The target was small ribosomal subunit protein bS6 from Leptospira biflexa serovar Patoc.

Target sequence: MRNYEITNILREGNVEETKSAVKELLSKYNFTIQGEEDWGSKRLWHPVGQDEQGHFTLIKCSGSPTEVAKIEHEFKLNVNILKTLVIRANG

Starting nanobody, numbered sequentially along the chain: EVQLVESGGGLVQPGGSLTLSCAASGFTFSGYVMAWYRQAPGKKRELVAYIYGEDYIDYMKSVKGRFTISRDNAKNSVYLQMNSLRAEDTAVYYCAAFGLRTTDTYWGQGTLVTVSS

Co-folded model of the target and the binder:
Amino acid sequence: MRNYEITNILREGNVEETKSAVKELLSKYNFTIQGEEDWGSKRLWHPVGQDEQGHFTLIKCSGSPTEVAKIEHEFKLNVNILKTLVIRANG
Amino acid sequence: EVQLVESGGGLVQPGGSLTLSCAASGFTFSGYVMAWYRQAPGKKRELVAYIYGEDYIDYMKSVKGRFTISRDNAKNSVYLQMNSLRAEDTAVYYCAAFGLRTTDTYWGQGTLVTVSS
């Protein structure tokens, strides 16, 4: 089990629904959520399709390293998640 | 105070190589998306490459395979290794930092790269 910080940049308009979907997927893959931060909307360093802004969120969680690629894949399939950055927390 | 200082630009022949450096001060850049942009004469500024952490690296298609972005957290610096340079790579290259947690965005003053026979 390892600690992770997951930054999700969400499409505007459906933020709360997308946050719920993220947390459901993390639970599905046995990640334990330890904290959540909302960093608000801001301009992207590069547009994703037609989106020039996104809603930045952070989830601190713990889970198996073998599941990280799976959750990244699931997040990539969600059209309301513009980008996901998964960083192993210092360990 | 925050500073981004680019260096390493110059005149180079087609097929040559240059390494650009960007030294950051006034903030811990490890929490930022670090990027290189370029602006050629008469064109809009465009993203060349960005890096976040060790795993999130991307390049514009025309430079992929020729350019490599890297970072040295101990030196608070980011680098752009440019190989197989072409005339179309001629531009002013800018280092930029984009905060994830904050709205802060920082830009360097740029370094000129000229690729000419």

Every structure and binding outcome described here was predicted by computation rather than measured.

Round 1 applied Y32A/Y52I/E54D to the starting nanobody, the first parent. Y52 in CDR2 had rested against the target's strand residues L85 and I87, while Y32 in CDR1 and E54 in CDR2 had no lasting contacts. The variant's predicted binding was far weaker than the parent's. It could not be placed reliably on the target, so no contacts were available to explain the loss, and the parent was kept.

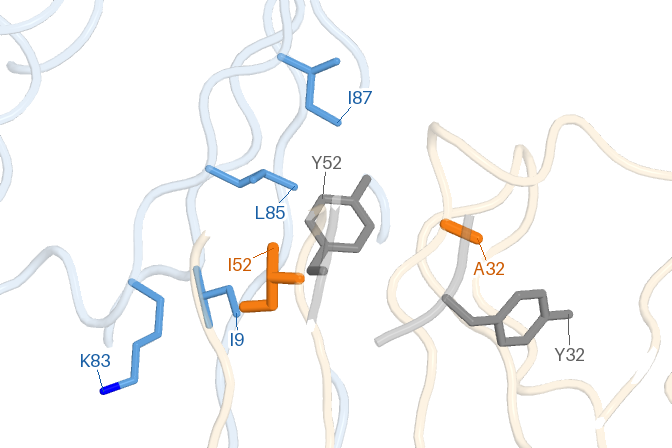
Y52I and Y32A are shown with target I9, K83, L85 and I87, with old side chains gray, new ones orange and target residues blue. The close-ups each come from a single predicted structure, whose polar contacts are dashed; the text counts only contacts that most of the models share.

Round 2 made Y50D/Y52L in CDR2. Y50 had lain against target W45 and hydrogen-bonded to target K83, and Y52 had covered target L85 and I87. When the pair was modeled, the complex was about as stable as before, and the parent stayed. The binder shifted: D50 hydrogen-bonded to target W45, L52 met target K83 and L85, and framework Y37 lost its bond to the target's W45 backbone. New contacts, including those of binder D55 with target K76, may have offset the losses.

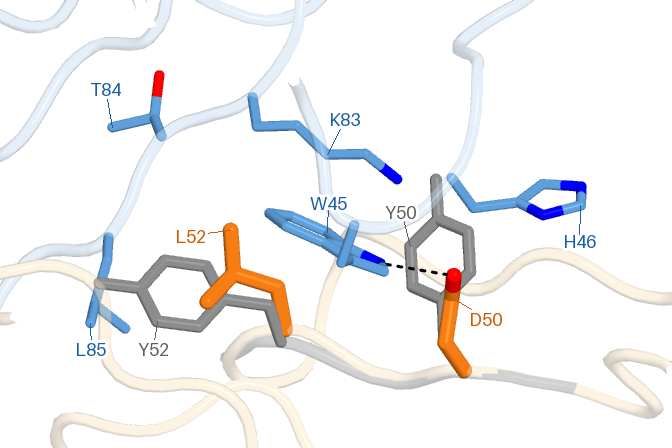
Y52L and Y50D appear near target W45, K83 and L85, with the old binder laid onto the new pose.

Round 3 introduced I57T/F98Y/G99D. In CDR3, F98 had touched target W45 and the G99 backbone had hydrogen-bonded to target K42; I57 in CDR2 had no steady partner. As a result of these mutations, predicted affinity held, and the parent was retained. Y98 hydrogen-bonded to the target's R43 backbone and lay along R43, L44 and W45, but binder positions 99, 100 and 102 lost their backbone bonds to target K42. Gain and loss plausibly canceled.

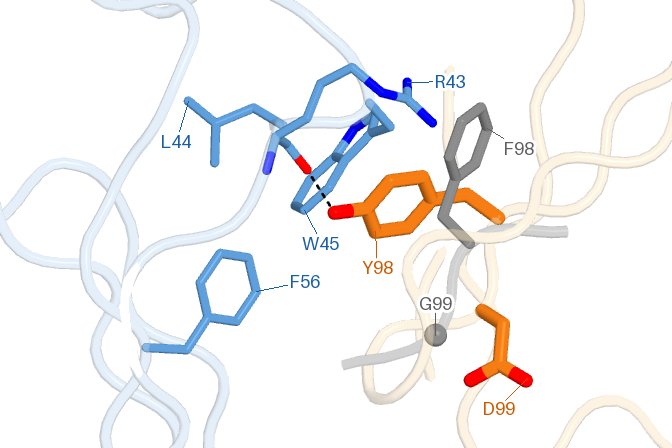
F98Y and G99D are shown with target R43, L44, W45 and F56.

Round 4 tested V33L/Y52I/F98Y. V33 in CDR1 and F98 had both contacted target W45, and Y52 had contacted target L85 and I87. Under these mutations, computed affinity went up, and the variant became the parent. All three new side chains touched target W45, with I52 also keeping L85. Y98 bonded to the target's R43 backbone and reached K42, L44 and F56, while binder L100 loosened its hold. Fuller enclosure of the tryptophan and the added tyrosine hydroxyl probably helped, although no mutation was isolated.

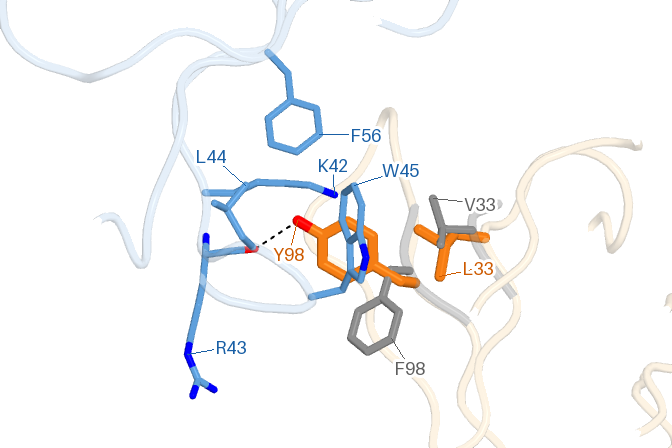
F98Y and V33L are shown with target K42, R43, L44, W45 and F56.

Round 5 made F29V/G99D/L100I. F29 in CDR1 had no steady contact, the G99 backbone had bonded to target K42, and L100 had only grazed target W39, K42, W45, F56 and L85. Predicted affinity following these mutations turned out far lower, and they were discarded. I100 settled against target L85, but D99 held no contact, Y98 left target K42 and L44, and I52 left target W45. Replacing a flexible glycine and placing a β-branched residue beside it may have reshaped CDR3.

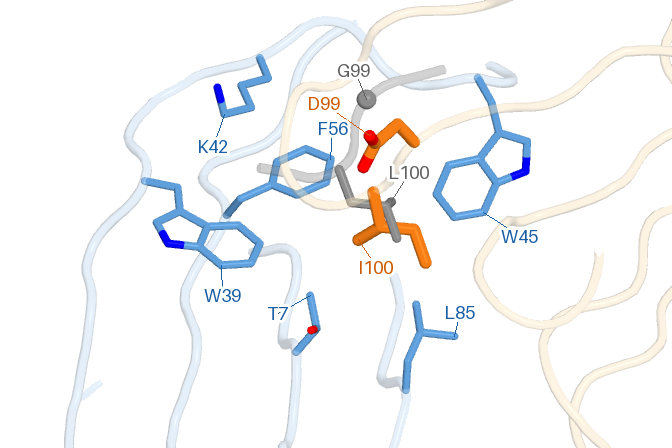
L100I and G99D are shown with target W39, K42, W45, F56 and L85.

Round 6 brought Y50T/Y56T into CDR2. Y50 had engaged target W45 and K83. Binder Y56 had lain over target L85 and V86, hydrogen-bonding to E72 and the V86 backbone. This variant was predicted to bind more weakly than the parent and was dropped. Both threonines merely brushed the target, apparently too short to replace the aromatic rings, and a new salt bridge from binder D58 to target K83 did not make up the difference.

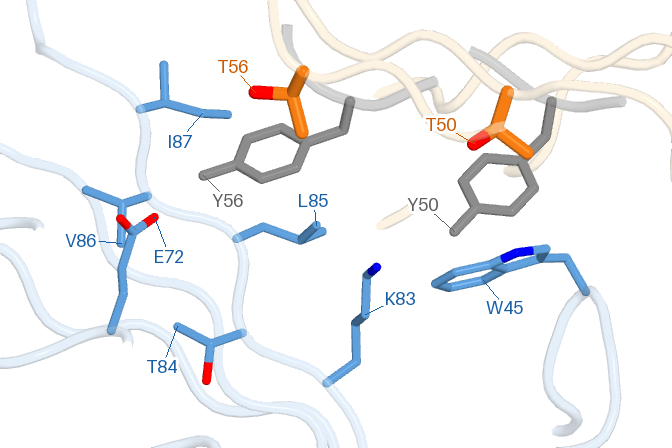
Y56T and Y50T are shown with target W45, E72, K83, L85 and V86.

Round 7 introduced T103G/T105D at two CDR3 positions without steady target contacts. When the pair was modeled, the complex was stabilized, and the variant became the parent. G103 only skimmed target K42, and D105 found no partner. The backbone of binder R101 now bonded to target K42, while those of G99 and T102 let go. Glycine may have allowed the loop to settle more comfortably, but the contacts did not clearly explain the gain.

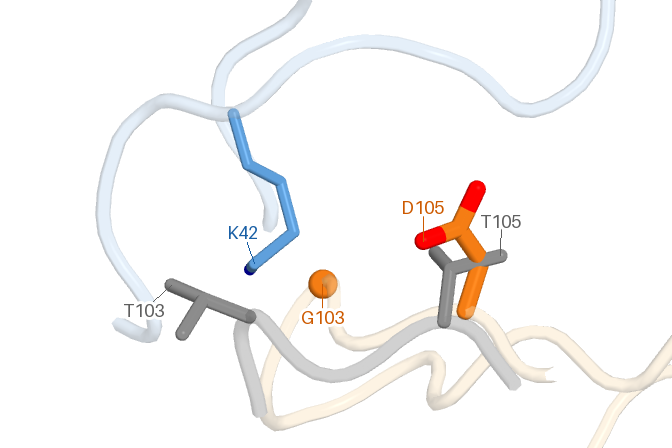
T103G and T105D are shown with target K42.

Round 8 tested L33I/I52Y/Y98F. L33 had touched target W45, I52 had touched W45 and L85, and Y98 had contacted target W45 and F56 while bonding to the R43 backbone. As a result of the mutations, expected affinity decreased, and the parent stood. I33 kept target W45 and Y52 covered L85 and I87, but F98 retained only W45. Phenylalanine lacks the hydroxyl needed for the backbone bond, a likely contributor to the decline.

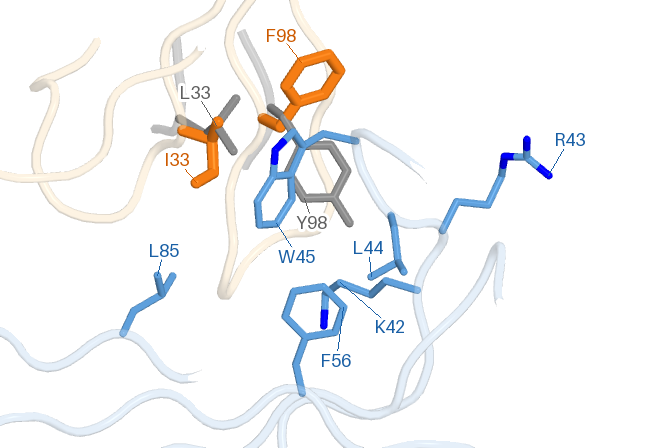
Y98F and L33I are shown with target R43, W45, F56 and L85.

Round 9 made S30R/L33I/G99D. Of the old residues, only L33 had a steady contact, with target W45. Under this set, predicted affinity held steady, and the parent was kept. R30 in CDR1 formed a salt bridge with target E5 and bonded to the target's A89 backbone, I33 stayed on W45, and D99 remained unengaged. The new polar contacts brought no net benefit, perhaps because they competed with water or because binder I52 slipped off target W45.

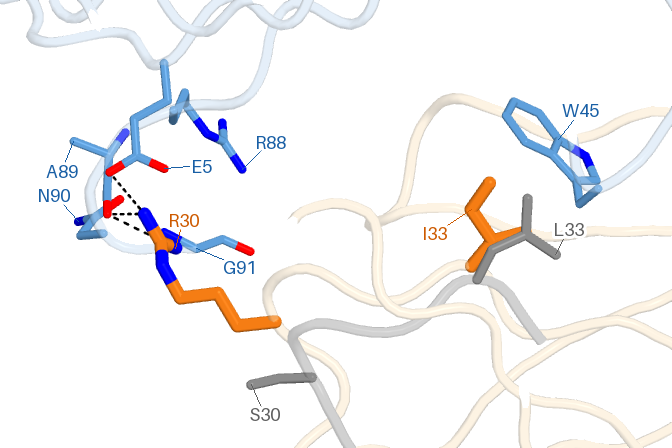
S30R and L33I are shown with target E5, W45 and A89.

Round 10 applied Y56V/Y98F/R101D. Binder Y56 had engaged target E72, L85 and V86, and Y98 had engaged target R43, W45 and F56. R101 in CDR3 had formed a salt bridge with target E37, leaned on W39 and bonded through its backbone to K42. Computed affinity afterward turned out far lower, and the set was rejected. No dependable binding arrangement emerged. Aspartate could have repelled target E37, compounding the removal of two hydrogen-bonding tyrosines.

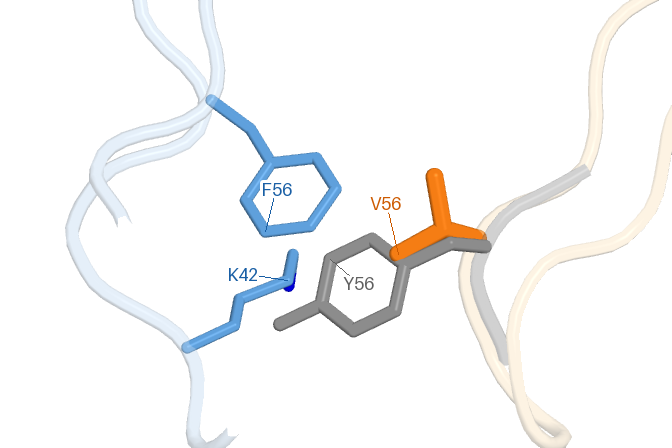
Y56V appears with target K42 and F56, with the old binder laid onto the new pose.

Round 11 introduced F29I/G31S in CDR1, where neither residue had a steady target contact. The variant's predicted binding was on par with that of the parent, which remained in place. Neither new residue engaged the target, consistent with the neutral result. Elsewhere, binder L100 traded its bond to target K42 for contact with L85, and I52 lost target W45.

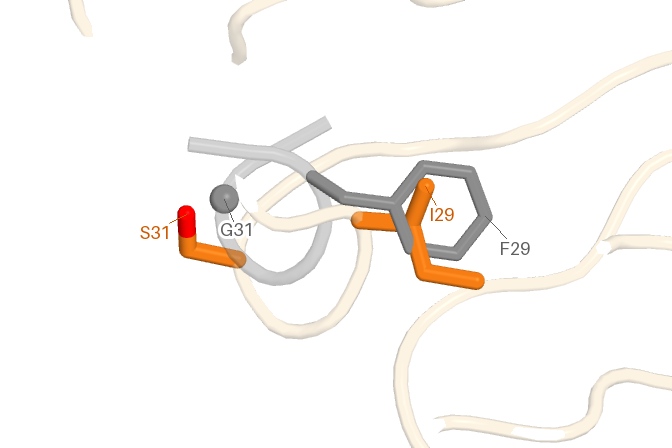
F29I and G31S are shown, with no target residue close enough to draw.

Round 12 tested Y50I/Y98L/T102Q. Both tyrosines had flanked target W45, with Y50 bonding to target K83 and Y98 to the R43 backbone; T102 had lightly touched target K42. When this set was modeled, the complex was greatly destabilized, and the parent was retained. The variant's position on the target was too uncertain to assign contacts. Aliphatic side chains presumably could not replace both the flat rings and their hydrogen bonds.

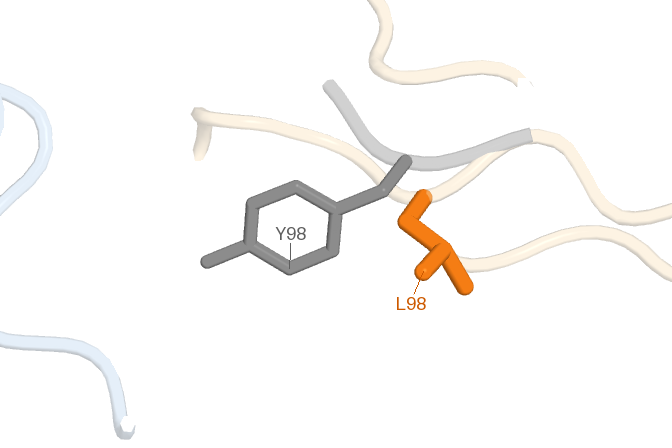
Y98L is shown with the old binder laid onto the new pose and no target residue close enough to draw.

Round 13 made Y56Q/G99W/R101K. Binder Y56 had contacted target E72, L85 and V86, R101 had contacted target E37, W39 and K42, and G99 had no steady partner. With these mutations, predicted affinity held, and the parent stayed. Q56 preserved the bond to the target's V86 backbone, K101 kept target W39 and K42 without the salt bridge, and W99 made no lasting contact. Glutamine and lysine seemed long enough to do part of their predecessors' work.

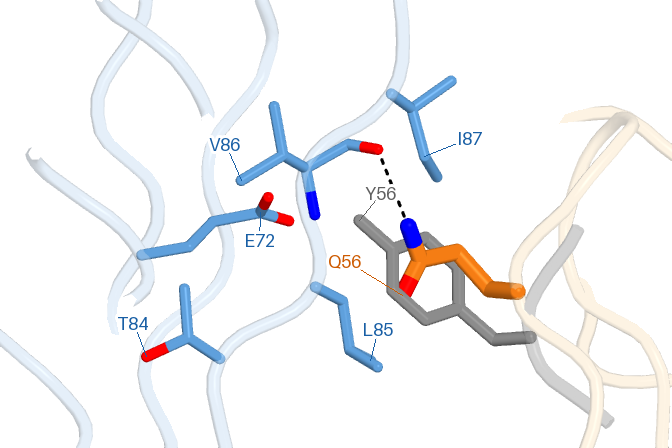
Y56Q is shown with target E72, L85, V86 and I87.

Round 14 combined F29I/G31S/G99N, all at positions lacking steady contacts. Under these mutations, computed affinity went up slightly, and the variant became the parent. None of the new residues engaged the target. Binder I52 and Y56 gained target I87 and L100 gained W45, while I52 left W45 and Y56 lost its hydrogen bonds. Comparison with round 11 pointed to G99N, at least in this background, perhaps acting through the shape of CDR3.

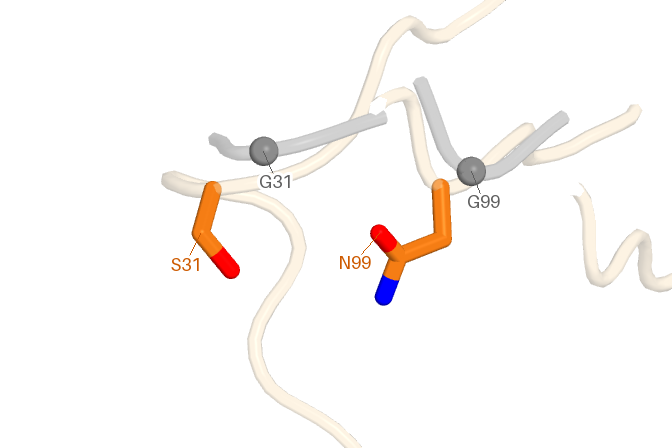
G99N and G31S are shown, with no target residue close enough to draw.

Round 15 applied L33I/Y98F/N99G. L33 had touched target W45, Y98 had bonded to the target's R43 backbone amid L44, W45 and F56, and N99 had no steady partner. Predicted affinity following the changes turned out far lower, and they were discarded. I33 and F98 contacted only target W45, and binder L100 lost its bond to target K42, although Y56 recovered its hydrogen bonds. A weakened CDR3 grip was the likely cause.

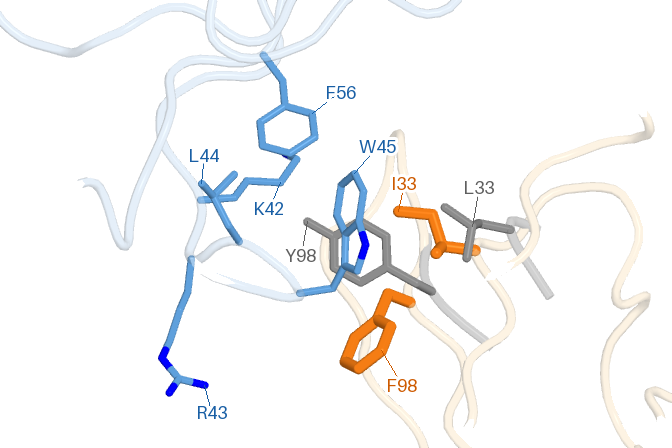
Y98F and L33I are shown with target K42, R43, L44, W45 and F56.

Round 16 tested I57T/Y98F/D104R. Binder I57 and D104 had no lasting contacts, whereas Y98 had engaged target R43, L44, W45 and F56. The variant was predicted to bind more weakly than the parent and was set aside. T57 and R104 found no partners, and F98 again kept only target W45. The repeated pattern implicated the missing hydroxyl, though Y98F was never tested alone.

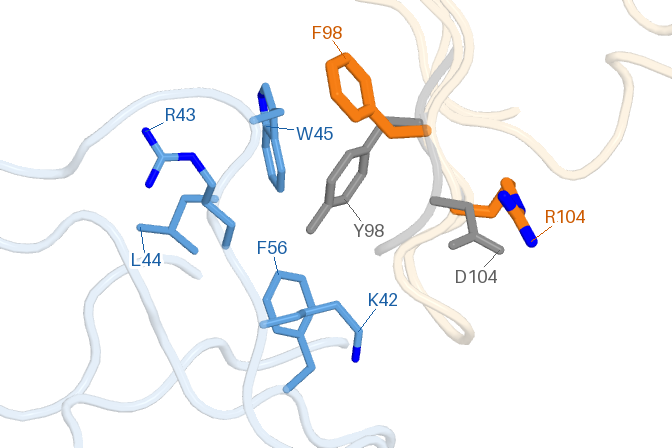
Y98F and D104R are shown with target R43, L44, W45 and F56.

The best design was the round 14 variant, which carried F29I/G31S/V33L/Y52I/F98Y/G99N/T103G/T105D. It was predicted to bind far better than the starting nanobody, with a confidently modeled interface.

Final sequence: EVQLVESGGGLVQPGGSLTLSCAASGFTISSYLMAWYRQAPGKKRELVAYIIGEDYIDYMKSVKGRFTISRDNAKNSVYLQMNSLRAEDTAVYYCAAYNLRTGDDYWGQGTLVTVSS

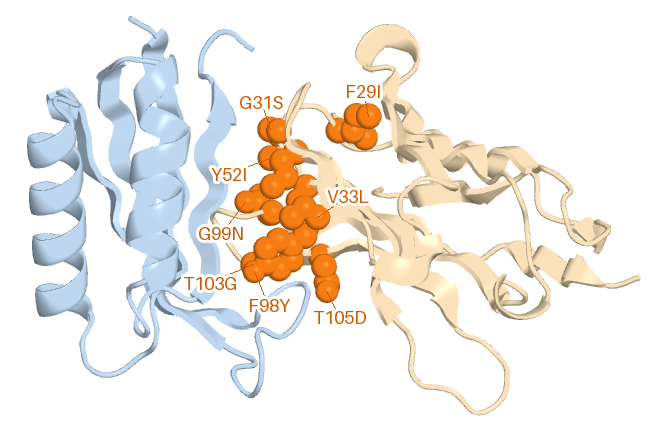
The whole final complex is shown with the target pale blue, the binder pale orange and side chains that differ from the start as orange spheres.

The predictions favored a binder that surrounded the target's loop residue W45 and covered the hydrophobic strand residues L85 and I87. Binder L33, Y50, Y98 and L100 enclosed the tryptophan, while framework Y37 bonded to its backbone and L47 met target H46. Aliphatic I52 and aromatic Y56 covered the strand. Tyrosine at binder position 98 was the clearest preference, supplying both a ring and a bond to the target's R43 backbone. Position 101 suited a long, positive side chain against target W39, with the CDR3 backbone bonding to K42. Binder N99 and the G103/D105 pair appeared to help indirectly.

The predictions disfavored every set that removed Y98, as well as those placing short, β-branched residues at binder positions 50 or 56 or aspartate at 101, although each of these came with other mutations. Replacements that still hydrogen-bonded to the target, such as D50, Q56 and K101, were tolerated in their combinations but brought no predicted gain.